# Substitutions in an antibody Fv against a Pusillimonas cupin

The target is a cupin type-2 domain-containing protein from Pusillimonas: MNGFKVRRIEDAEYVSYGPKSDLRVLIGDARQSTPIRTALQTCQPGYDVPFHCHPYIEYLIVLEGSAEFRIEDDGVQTVVAKKGDTVELHPGVWHAFTTSPTEVTQLLGIHISSERIVNYKPDVKIDSRGFRIEG

The starting Fv, with its heavy chain (HC) and light chain (LC) each numbered sequentially: VH: QVQLVQSGAEVKKPGSSVKVSCKASGGIFSNLAVSWVRQAPGQGLEWMGRINPILGIINYAQKFQGRVTITADKSTSTAYMELSSLRSEDTAVYYCARRYSGYTGGNLYRSYWGQGTLVTVSS VL: DIQMTQSPSSVSASVGDRVTITCRASQGISSFLAWYQQTPGKAPKLLIYAASSLQSGVPSRFSGSGSGTDFTLTISSLQPEDFATYYCQQYLSSPLTFGPGTKVDIK

Structure prediction before any mutation:
């Protein structure tokens, strides 16, 4: 037994959202063995993420590019998060975002949960793993 | 359970300023967004602006830009709306309001309104 | 800014009548539309959110429909307590504009 583990990005679970976005799971597994889940999401210019929420806290850190967030808190509020910014989403808060129209955007998502749970508005289609399907 | 309690009615002269307070109680985190809405006698509802202390964002309706200042005091759970250069047409009931939209096993939506503050502007 | 209009500006109706109020946004607001009821001397009361979702405690005779720019509030069988002014409000973007209101008078 060793007291450490190196998780290689080439071994990370890969999820495609179509030609404009993908997601690599950095921390987390199907056995829900980690106290948090993290993922690196790469978005081509102008990628849109529809409204969703989680029953736990989510942090989104902008590593490259930027994103315009739409957050429901006394109506919809809009804020731009740029490289180095962190957006903190509390349980049940509906949020959506559109990435920079001109640059690739890279986000580190951190879920304070061992299980990935995403709630979408009713018109969003979802695959059997709980990831959204682009038409 | 959640209440928004506003300061009392005021009578003001043209050209002066008024500052209306809105204190949140009953379990809502005091740094959440609060909107201000006014209603002149016999008239419709008019959205004036909103402060979100957590995001550091203040939005004003264009009509009030330059005359309205909306602030919040985190330590007292109180939002304020100050309207300057008062005119007789600013006579209205001023409301603070907050709506919550979230998910806790289903969509949860709540709307909270203060009792209103009558501001009368007369010479 | 997103402008909101309502039609009609007022309506006189009898108990039991079906009343339909329309609201139009100057640009698309998806389903970020609320309907409020206001009786004289009181703060507005939320009836419908997300264009068609009925708020808890609101009678089922109230319903909302529409998306995009055109929205409708329907009272299926008008009751005496429904005498009030009705406002739509868009909440997609600031300023969170209200419609001008529709007054419902009960004969």
């Amino acid at each position: 037994m060793n007291g450490f583990k190196v998780r290689r990005i080439e071994d990370a679970e890969y999820v495609s959202y179509g030609p404009k976005s993908d997601l690599r799971v950095l921390i987390g597994d199907a056995r829900q063995s980690t106290p948090i889940r993290t993922a690196l999401q790469t978005c081509q210019p102008g990628y849109d993420v529809p409204f969703h929420c989680h029953p736990y806290i989510e942090y989104l850190i902008v590593l490259e590019g930027s994103a315009e967030f739409r957050i429901e808190d006394d109506g919809v509020q809009t804020v731009v998060a740029k490289k180095g910014d962190t957006v903190e989403l509390h349980p049940g808060v509906w949020h959506a975002f559109t990435t920079s129209p001109t640059e690739v955007t890279q986000l580190l998502g951190i879920h304070i949960s061992s299980e990935r749970i995403v709630n979408y508005k009713p018109d969003v289609k979802i695959d059997s793993r709980g990831f959204r399907i682009e038409g | 359970q959640v209440q928004l309690v506003q300061s009392g009615a005021e009578v003001k002269k043209p050209g002066s300023s008024v500052k209306v307070s809105c204190k949140a109680s009953g379990g809502i985190f005091s740094n959440l967004a609060v909107s201000w809405v006014r209603q002149a006698p016999g008239q419709g509802l008019e959205w004036m602006g909103r402060i979100n202390p957590i995001l550091g964002i203040i939005n004003y309706a264009q009509k009030f830009q330059g005359r309205v200042t909306i602030t919040a005091d985190k330590s007292t759970s109180t939002a304020y709306m100050e309207l300057s250069s008062l005119r007789s047409e600013d006579t209205a009931v001023y409301y603070c309001a907050r709506r919550y939209s979230g998910y806790t096993g289903g969509n949860l939506y709540r709307s909270y309104w203060g009792q209103g503050t009558l501001v009368t502007v007369s010479s | 800014d997103i402008q909101m209009t309502q039609s009609p500006s007022s309506v006189s109706a009898s108990v039991g009548d079906r009343v339909t109020i329309t609201c139009r946004a100057s640009q698309g607001i998806s389903s970020f539309l609320a309907w409020y009821q206001q009786t004289p001397g009181k703060a507005p009361k939320l009836l419908i959110y997300a264009a068609s979702s009925l708020q808890s405690g609101v009678p089922s005779r109230f319903s909302g429909s529409g998306s995009g720019t055109d929205f409708t509030l329907t009272i299926s069988s008008l009751q005496p307590e429904d005498f009030a002014t009705y406002y739509c409000q868009q909440y997609l973007s600031s300023p969170l504009t209200f419609g001008p209101g529709t007054k419902v008078d009960i004969k």

All structures and binding effects described here are computed, not measured.

## 1. HC Arg99

The first mutant changes HC arginine 99 to asparagine in CDR-H3. The arginine holds target Asp74 through backbone hydrogen bonds and a salt bridge.

This substitution greatly weakens predicted affinity, so the starting design remains the parent. No reliable binding pose emerges. Asparagine is shorter and neutral, so lost reach or charge beside the acidic target loop may be responsible.

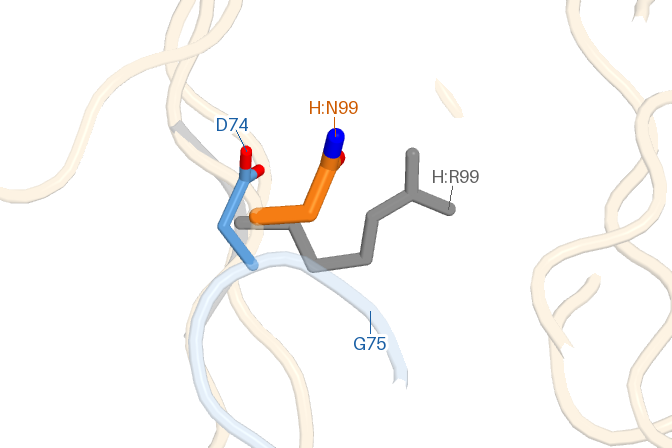
HC arginine 99 (gray) to asparagine (orange), overlaid on the parent's pose, with target Asp74 and Gly75 in blue. In every panel, a dashed line is a polar contact in that particular model; the discussion ignores those that don't recur across predictions.

## 2. HC Ala33

In CDR-H1, HC alanine 33 changes to tyrosine. The alanine rests against target Asp73.

The mutant is predicted to bind far worse and is dropped. Its placement on the target is uncertain, but an aromatic ring probably cannot fit where a methyl group sits.

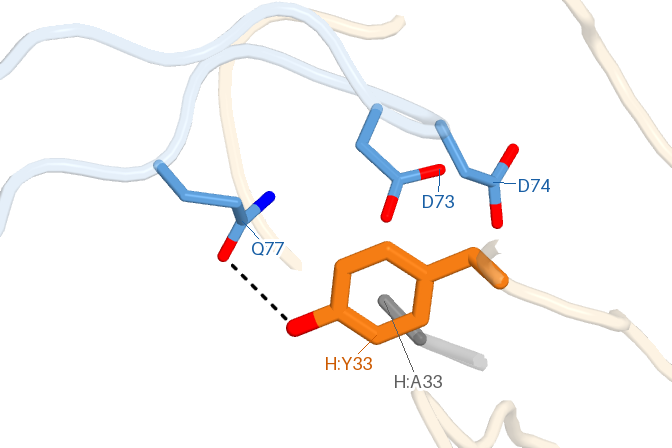
HC alanine 33 to tyrosine, with target Asp73, Asp74 and Gln77.

## 3. HC Ala33, Val34 and Leu108

This mutant combines HC alanine 33 to glycine and valine 34 to isoleucine in CDR-H1 with HC leucine 108 to isoleucine in CDR-H3. Ala33 lies against target Asp73, Val34 grazes target Asp74, and Leu108 has no lasting target contact.

The binder's modelled hold is stronger, and this mutant becomes the parent. HC Gly33 and Ile34 only brush target Asp74, while HC Ile108 stays out of steady contact. In CDR-H2, HC Arg50 gains a hydrogen bond to the backbone of target Val76 and stops packing against Asp74. Glycine may let the target loop settle differently, but no single substitution can be credited.

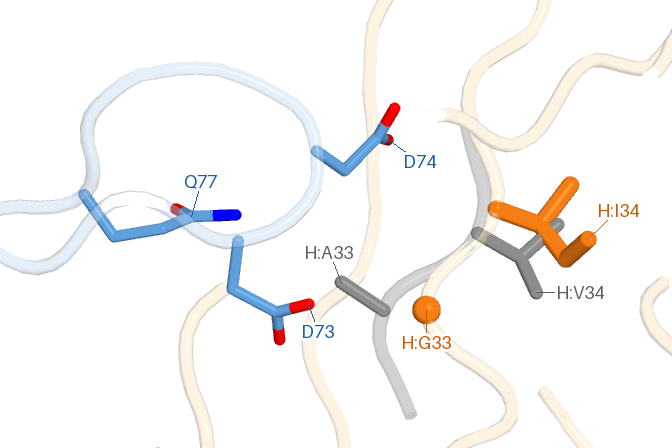
HC alanine 33 to glycine and valine 34 to isoleucine, with target Asp73, Asp74 and Gln77.

## 4. HC Ser35

Next is HC serine 35 to valine, in CDR-H1. The serine hydrogen-bonds to target Asp74 through both side chain and backbone.

Predicted binding suffers badly, and the parent stays. No dependable complex is found. Valine replaces a hydroxyl with a branched hydrocarbon, which probably deprives the target's carboxylate of a partner and crowds it.

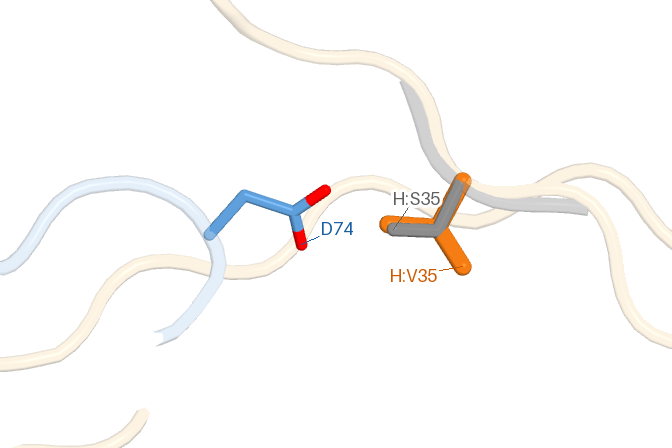
HC serine 35 to valine, overlaid on the parent's pose, with target Asp74.

## 5. LC Tyr91

In CDR-L3, LC tyrosine 91 changes to phenylalanine. The tyrosine leans on target Gly75 and shares a backbone hydrogen bond with target Val76.

The substitution sharply lowers computed affinity and is not kept. The mutant's pose is unresolved. Only a hydroxyl is removed, and phenylalanine could in principle make both contacts, so they do not explain the loss.

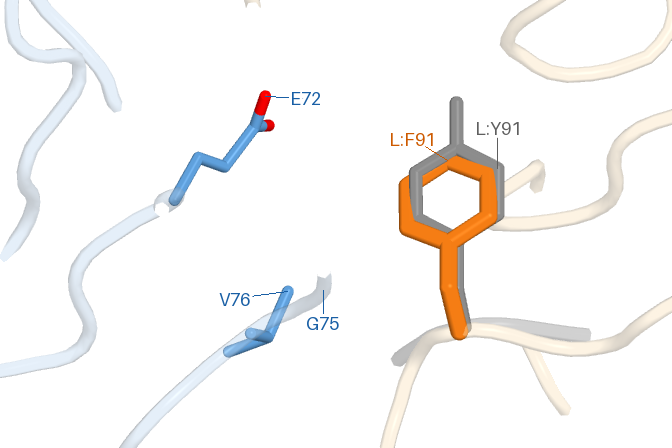
LC tyrosine 91 to phenylalanine, with target Glu72, Gly75 and Val76.

## 6. HC Ser35

Changing HC serine 35 to asparagine puts an amide in place of the hydroxyl that hydrogen-bonds to target Asp74.

This mutant is expected to bind much worse, so serine remains. No convincing pose results. Asparagine can donate hydrogen bonds yet fares poorly, as valine does, suggesting that the site needs serine's small size and geometry.

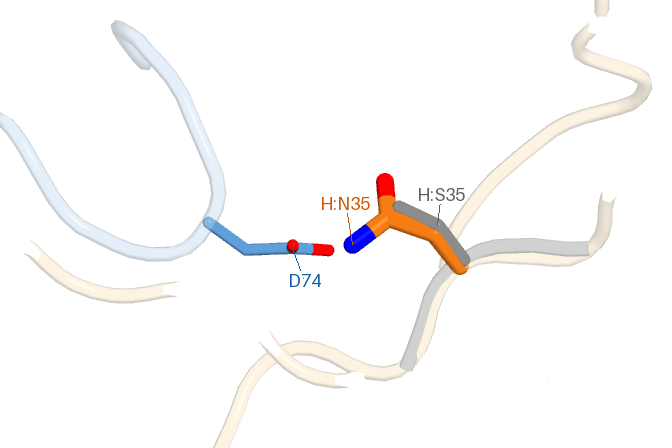
HC serine 35 to asparagine, overlaid on the parent's pose, with target Asp74.

## 7. HC Ser101

In CDR-H3, HC serine 101 changes to threonine. In the parent, the serine sits against target Glu72 and hydrogen-bonds to it.

The predicted hold on the target is far weaker, and the parent is retained. The mutant cannot be placed with confidence. Threonine keeps the hydroxyl, so its extra methyl may clash or turn that hydroxyl away from target Glu72.

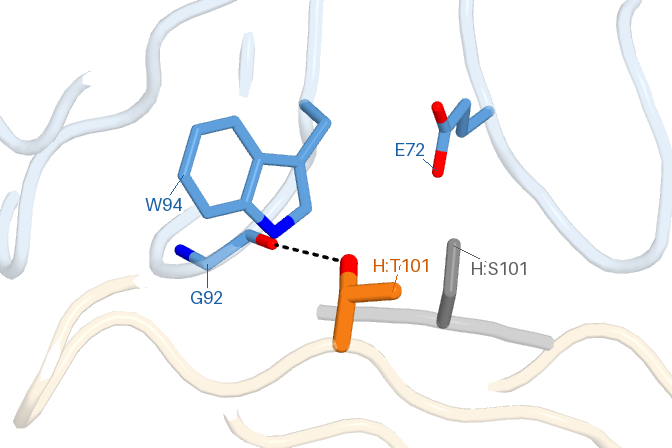
HC serine 101 to threonine, with target Glu72, Gly92 and Trp94.

## 8. HC Phe29

This mutant changes HC phenylalanine 29 to serine in CDR-H1. The phenylalanine has no consistent contact with the target.

Modelled binding improves, making this the new parent. Serine has no steady contact either, but HC Arg99 regains the starting design's salt bridge to target Asp74. The effect is presumably indirect, perhaps because removing a bulky ring lets the neighbouring loops adjust.

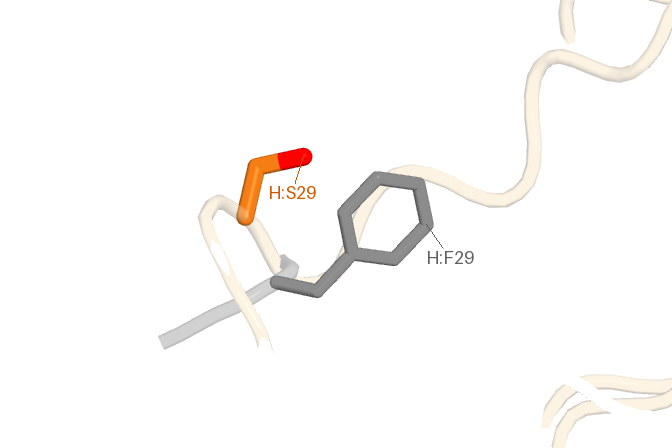
HC phenylalanine 29 to serine, with no target residue near enough to draw.

## 9. HC Arg99

Here HC arginine 99 changes to serine. The arginine meets target Asp74 with packing, a backbone hydrogen bond and the salt bridge.

The substitution severely weakens predicted affinity and is discarded. As with asparagine, there is no trustworthy pose. Both replacements are short and neutral, which again points to arginine's length or charge.

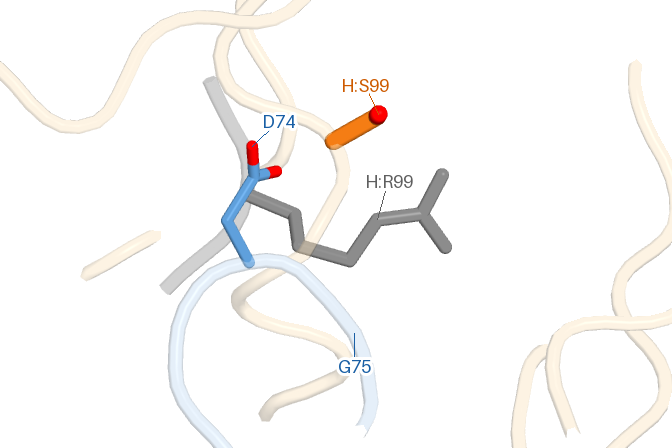
HC arginine 99 to serine, overlaid on the parent's pose, with target Asp74 and Gly75.

## 10. HC Tyr100

Next is HC tyrosine 100 to isoleucine, in CDR-H3. The tyrosine makes no sustained target contact.

The mutant is predicted to bind better and takes over as parent. Isoleucine also lacks a stable contact, but HC Arg50 gains a hydrogen bond to target Gln77, while HC Arg99 loses its salt bridge to target Asp74. The branched side chain may reshape the loop. The result also suggests that Arg99 contributes more than that bridge.

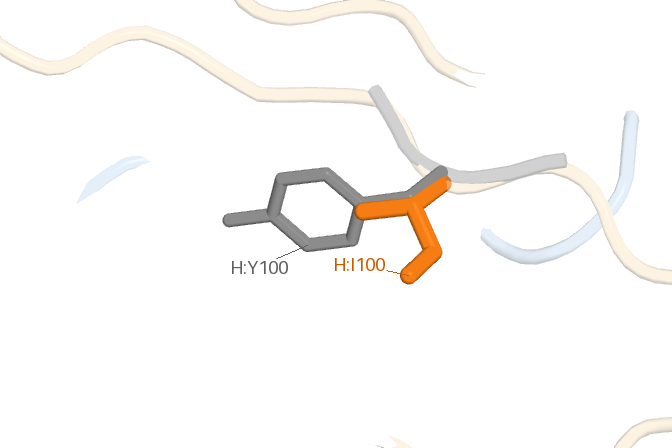
HC tyrosine 100 to isoleucine, with no target residue near enough to draw.

## 11. HC Asn107

In CDR-H3, HC asparagine 107 changes to glycine. The asparagine only skims target Trp94.

The binder's computed hold is much weaker, so the parent stands. Glycine still skims Trp94, and new packing joins HC Tyr103 to target Pro55 and Pro91, and LC Phe32 to target Glu72. However, hydrogen bonds from HC Arg50 to target Gln77 and HC Ser101 to target Glu72 disappear, as does HC Arg99's packing against target Asp74. Glycine's flexibility may let CDR-H3 slip into a poorer arrangement.

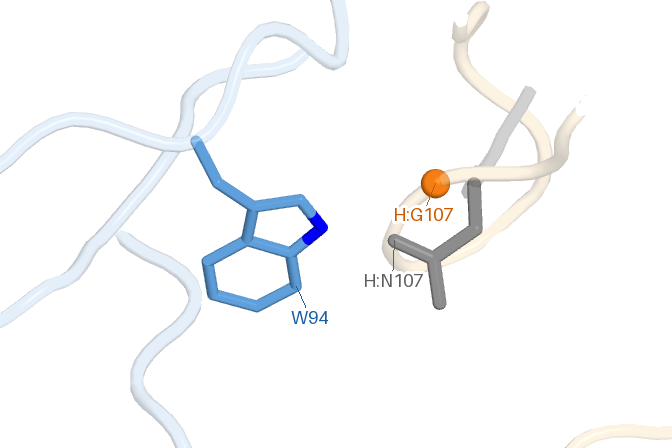
HC asparagine 107 to glycine, with the parent overlaid on the mutant's pose beside target Trp94.

## 12. HC Gly33

This mutant changes HC glycine 33 to tyrosine. The glycine lightly touches target Asp74.

Predicted binding suffers heavily, and glycine is kept. No clear pose emerges. Tyrosine fares badly in place of either alanine or glycine, supporting the idea that space here is tight.

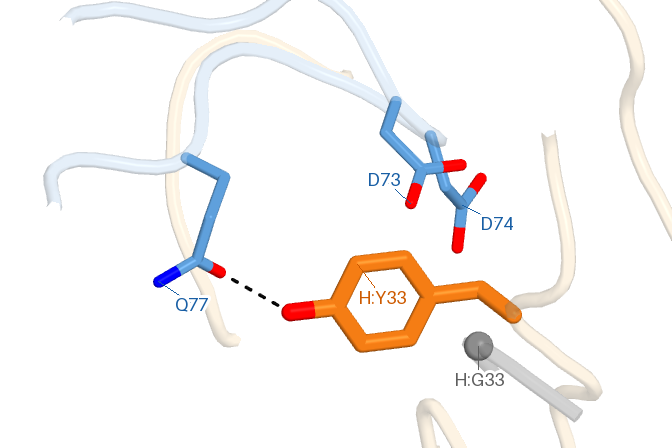
HC glycine 33 to tyrosine, with target Asp73, Asp74 and Gln77.

## 13. HC Ser35, HC Asn107 and LC Leu92

HC serine 35 to asparagine and HC asparagine 107 to glycine are joined by LC leucine 92 to histidine, in CDR-L3. The serine hydrogen-bonds to target Asp74, while the asparagine and leucine graze target Trp94 and Val76, respectively.

Together they greatly reduce expected affinity, and none is carried forward. The complex cannot be modelled reliably. Each HC substitution is unfavourable alone, so the histidine's own effect is unknown.

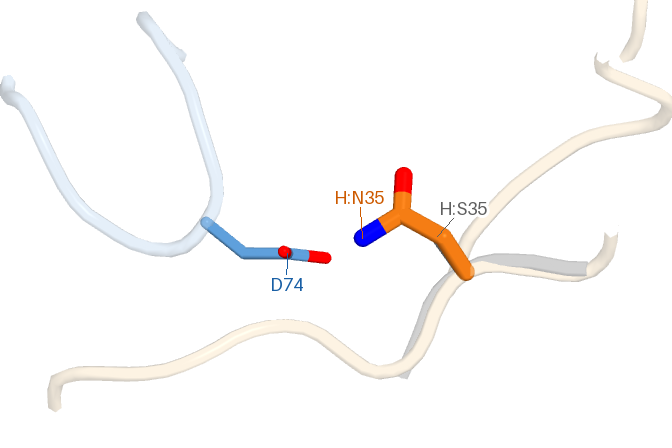
HC serine 35 to asparagine, overlaid on the parent's pose, with target Asp74.

## 14. HC Asn52, HC Tyr103 and LC Leu96

This mutant combines HC asparagine 52 to aspartate (CDR-H2), HC tyrosine 103 to serine (CDR-H3) and LC leucine 96 to methionine (CDR-L3). The asparagine hydrogen-bonds to target Asp73 and contacts Gln77. The tyrosine lies against target Cys53, Trp94 and Asn119, with a backbone hydrogen bond to Gly92. The leucine brushes target Asp74 and Gly75.

The mutant is predicted to bind far worse and is set aside. HC Asp52 puts negative charge beside target Asp73, HC Ser103 merely grazes target Pro91, and LC Met96 rests on target Gly75. HC Arg50 trades its bond to target Val76 for one to the Asp73 backbone, plus packing and a salt bridge with Asp74. HC Asn31 loses a hydrogen bond to target Asp73, and HC Arg99 its packing against target Asp74. Repulsion and lost aromatic packing are plausible causes, though the substitutions cannot be separated.

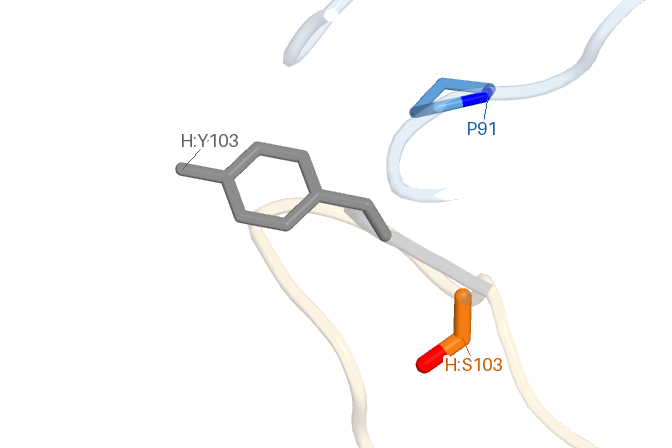
HC tyrosine 103 to serine, with the parent overlaid on the mutant's pose beside target Pro91.

## What this target wants from a binder

The best design is mutant 10, predicted to bind far better than the start. It carries HC Ser29, Gly33, Ile34, Ile100 and Ile108: VH: QVQLVQSGAEVKKPGSSVKVSCKASGGISSNLGISWVRQAPGQGLEWMGRINPILGIINYAQKFQGRVTITADKSTSTAYMELSSLRSEDTAVYYCARRISGYTGGNIYRSYWGQGTLVTVSS VL: DIQMTQSPSSVSASVGDRVTITCRASQGISSFLAWYQQTPGKAPKLLIYAASSLQSGVPSRFSGSGSGTDFTLTISSLQPEDFATYYCQQYLSSPLTFGPGTKVDIK

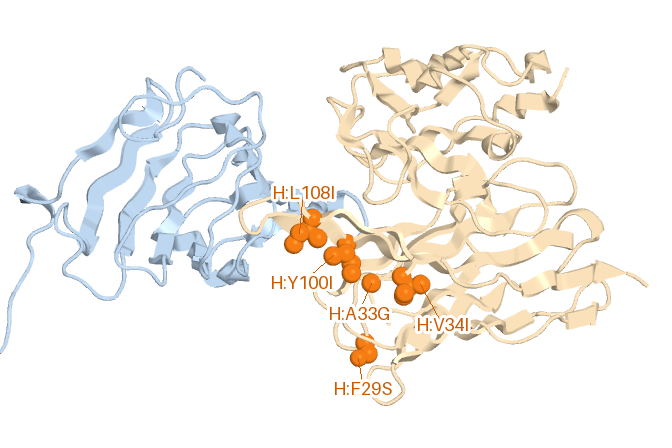
The final complex, with the target pale blue, the binder pale orange and side chains that differ from the start as orange spheres.

The predictions favour hydrogen-bond donors and positive charge around the target's acidic Glu72, Asp73 and Asp74. In the confidently modelled final interface, HC Ser101 bonds to Glu72, HC Asn31 and Asn52 bond to Asp73, and HC Arg98 forms a salt bridge with Asp73. HC Ser35, Arg50 and Arg99 hold Asp74. Small serines are preferred at HC 35 and 101, and the long arginine at HC 99.

Aromatic and hydrophobic side chains surround this centre. HC Tyr103 covers target Cys53, Trp94 and Asn119, and LC Phe32 meets target Phe51, Val76 and Lys121. LC Tyr91 lies along target Gly75 and Val76, and HC Leu55 against target Gln77.

The predictions argue against bulk at HC 33, 35 or 101, short neutral residues at HC 99, glycine at HC 107, phenylalanine at LC 91 and, less certainly, negative charge near target Asp73. They favour preserving the main contact residues and adjusting neighbours that touch the target lightly or not at all.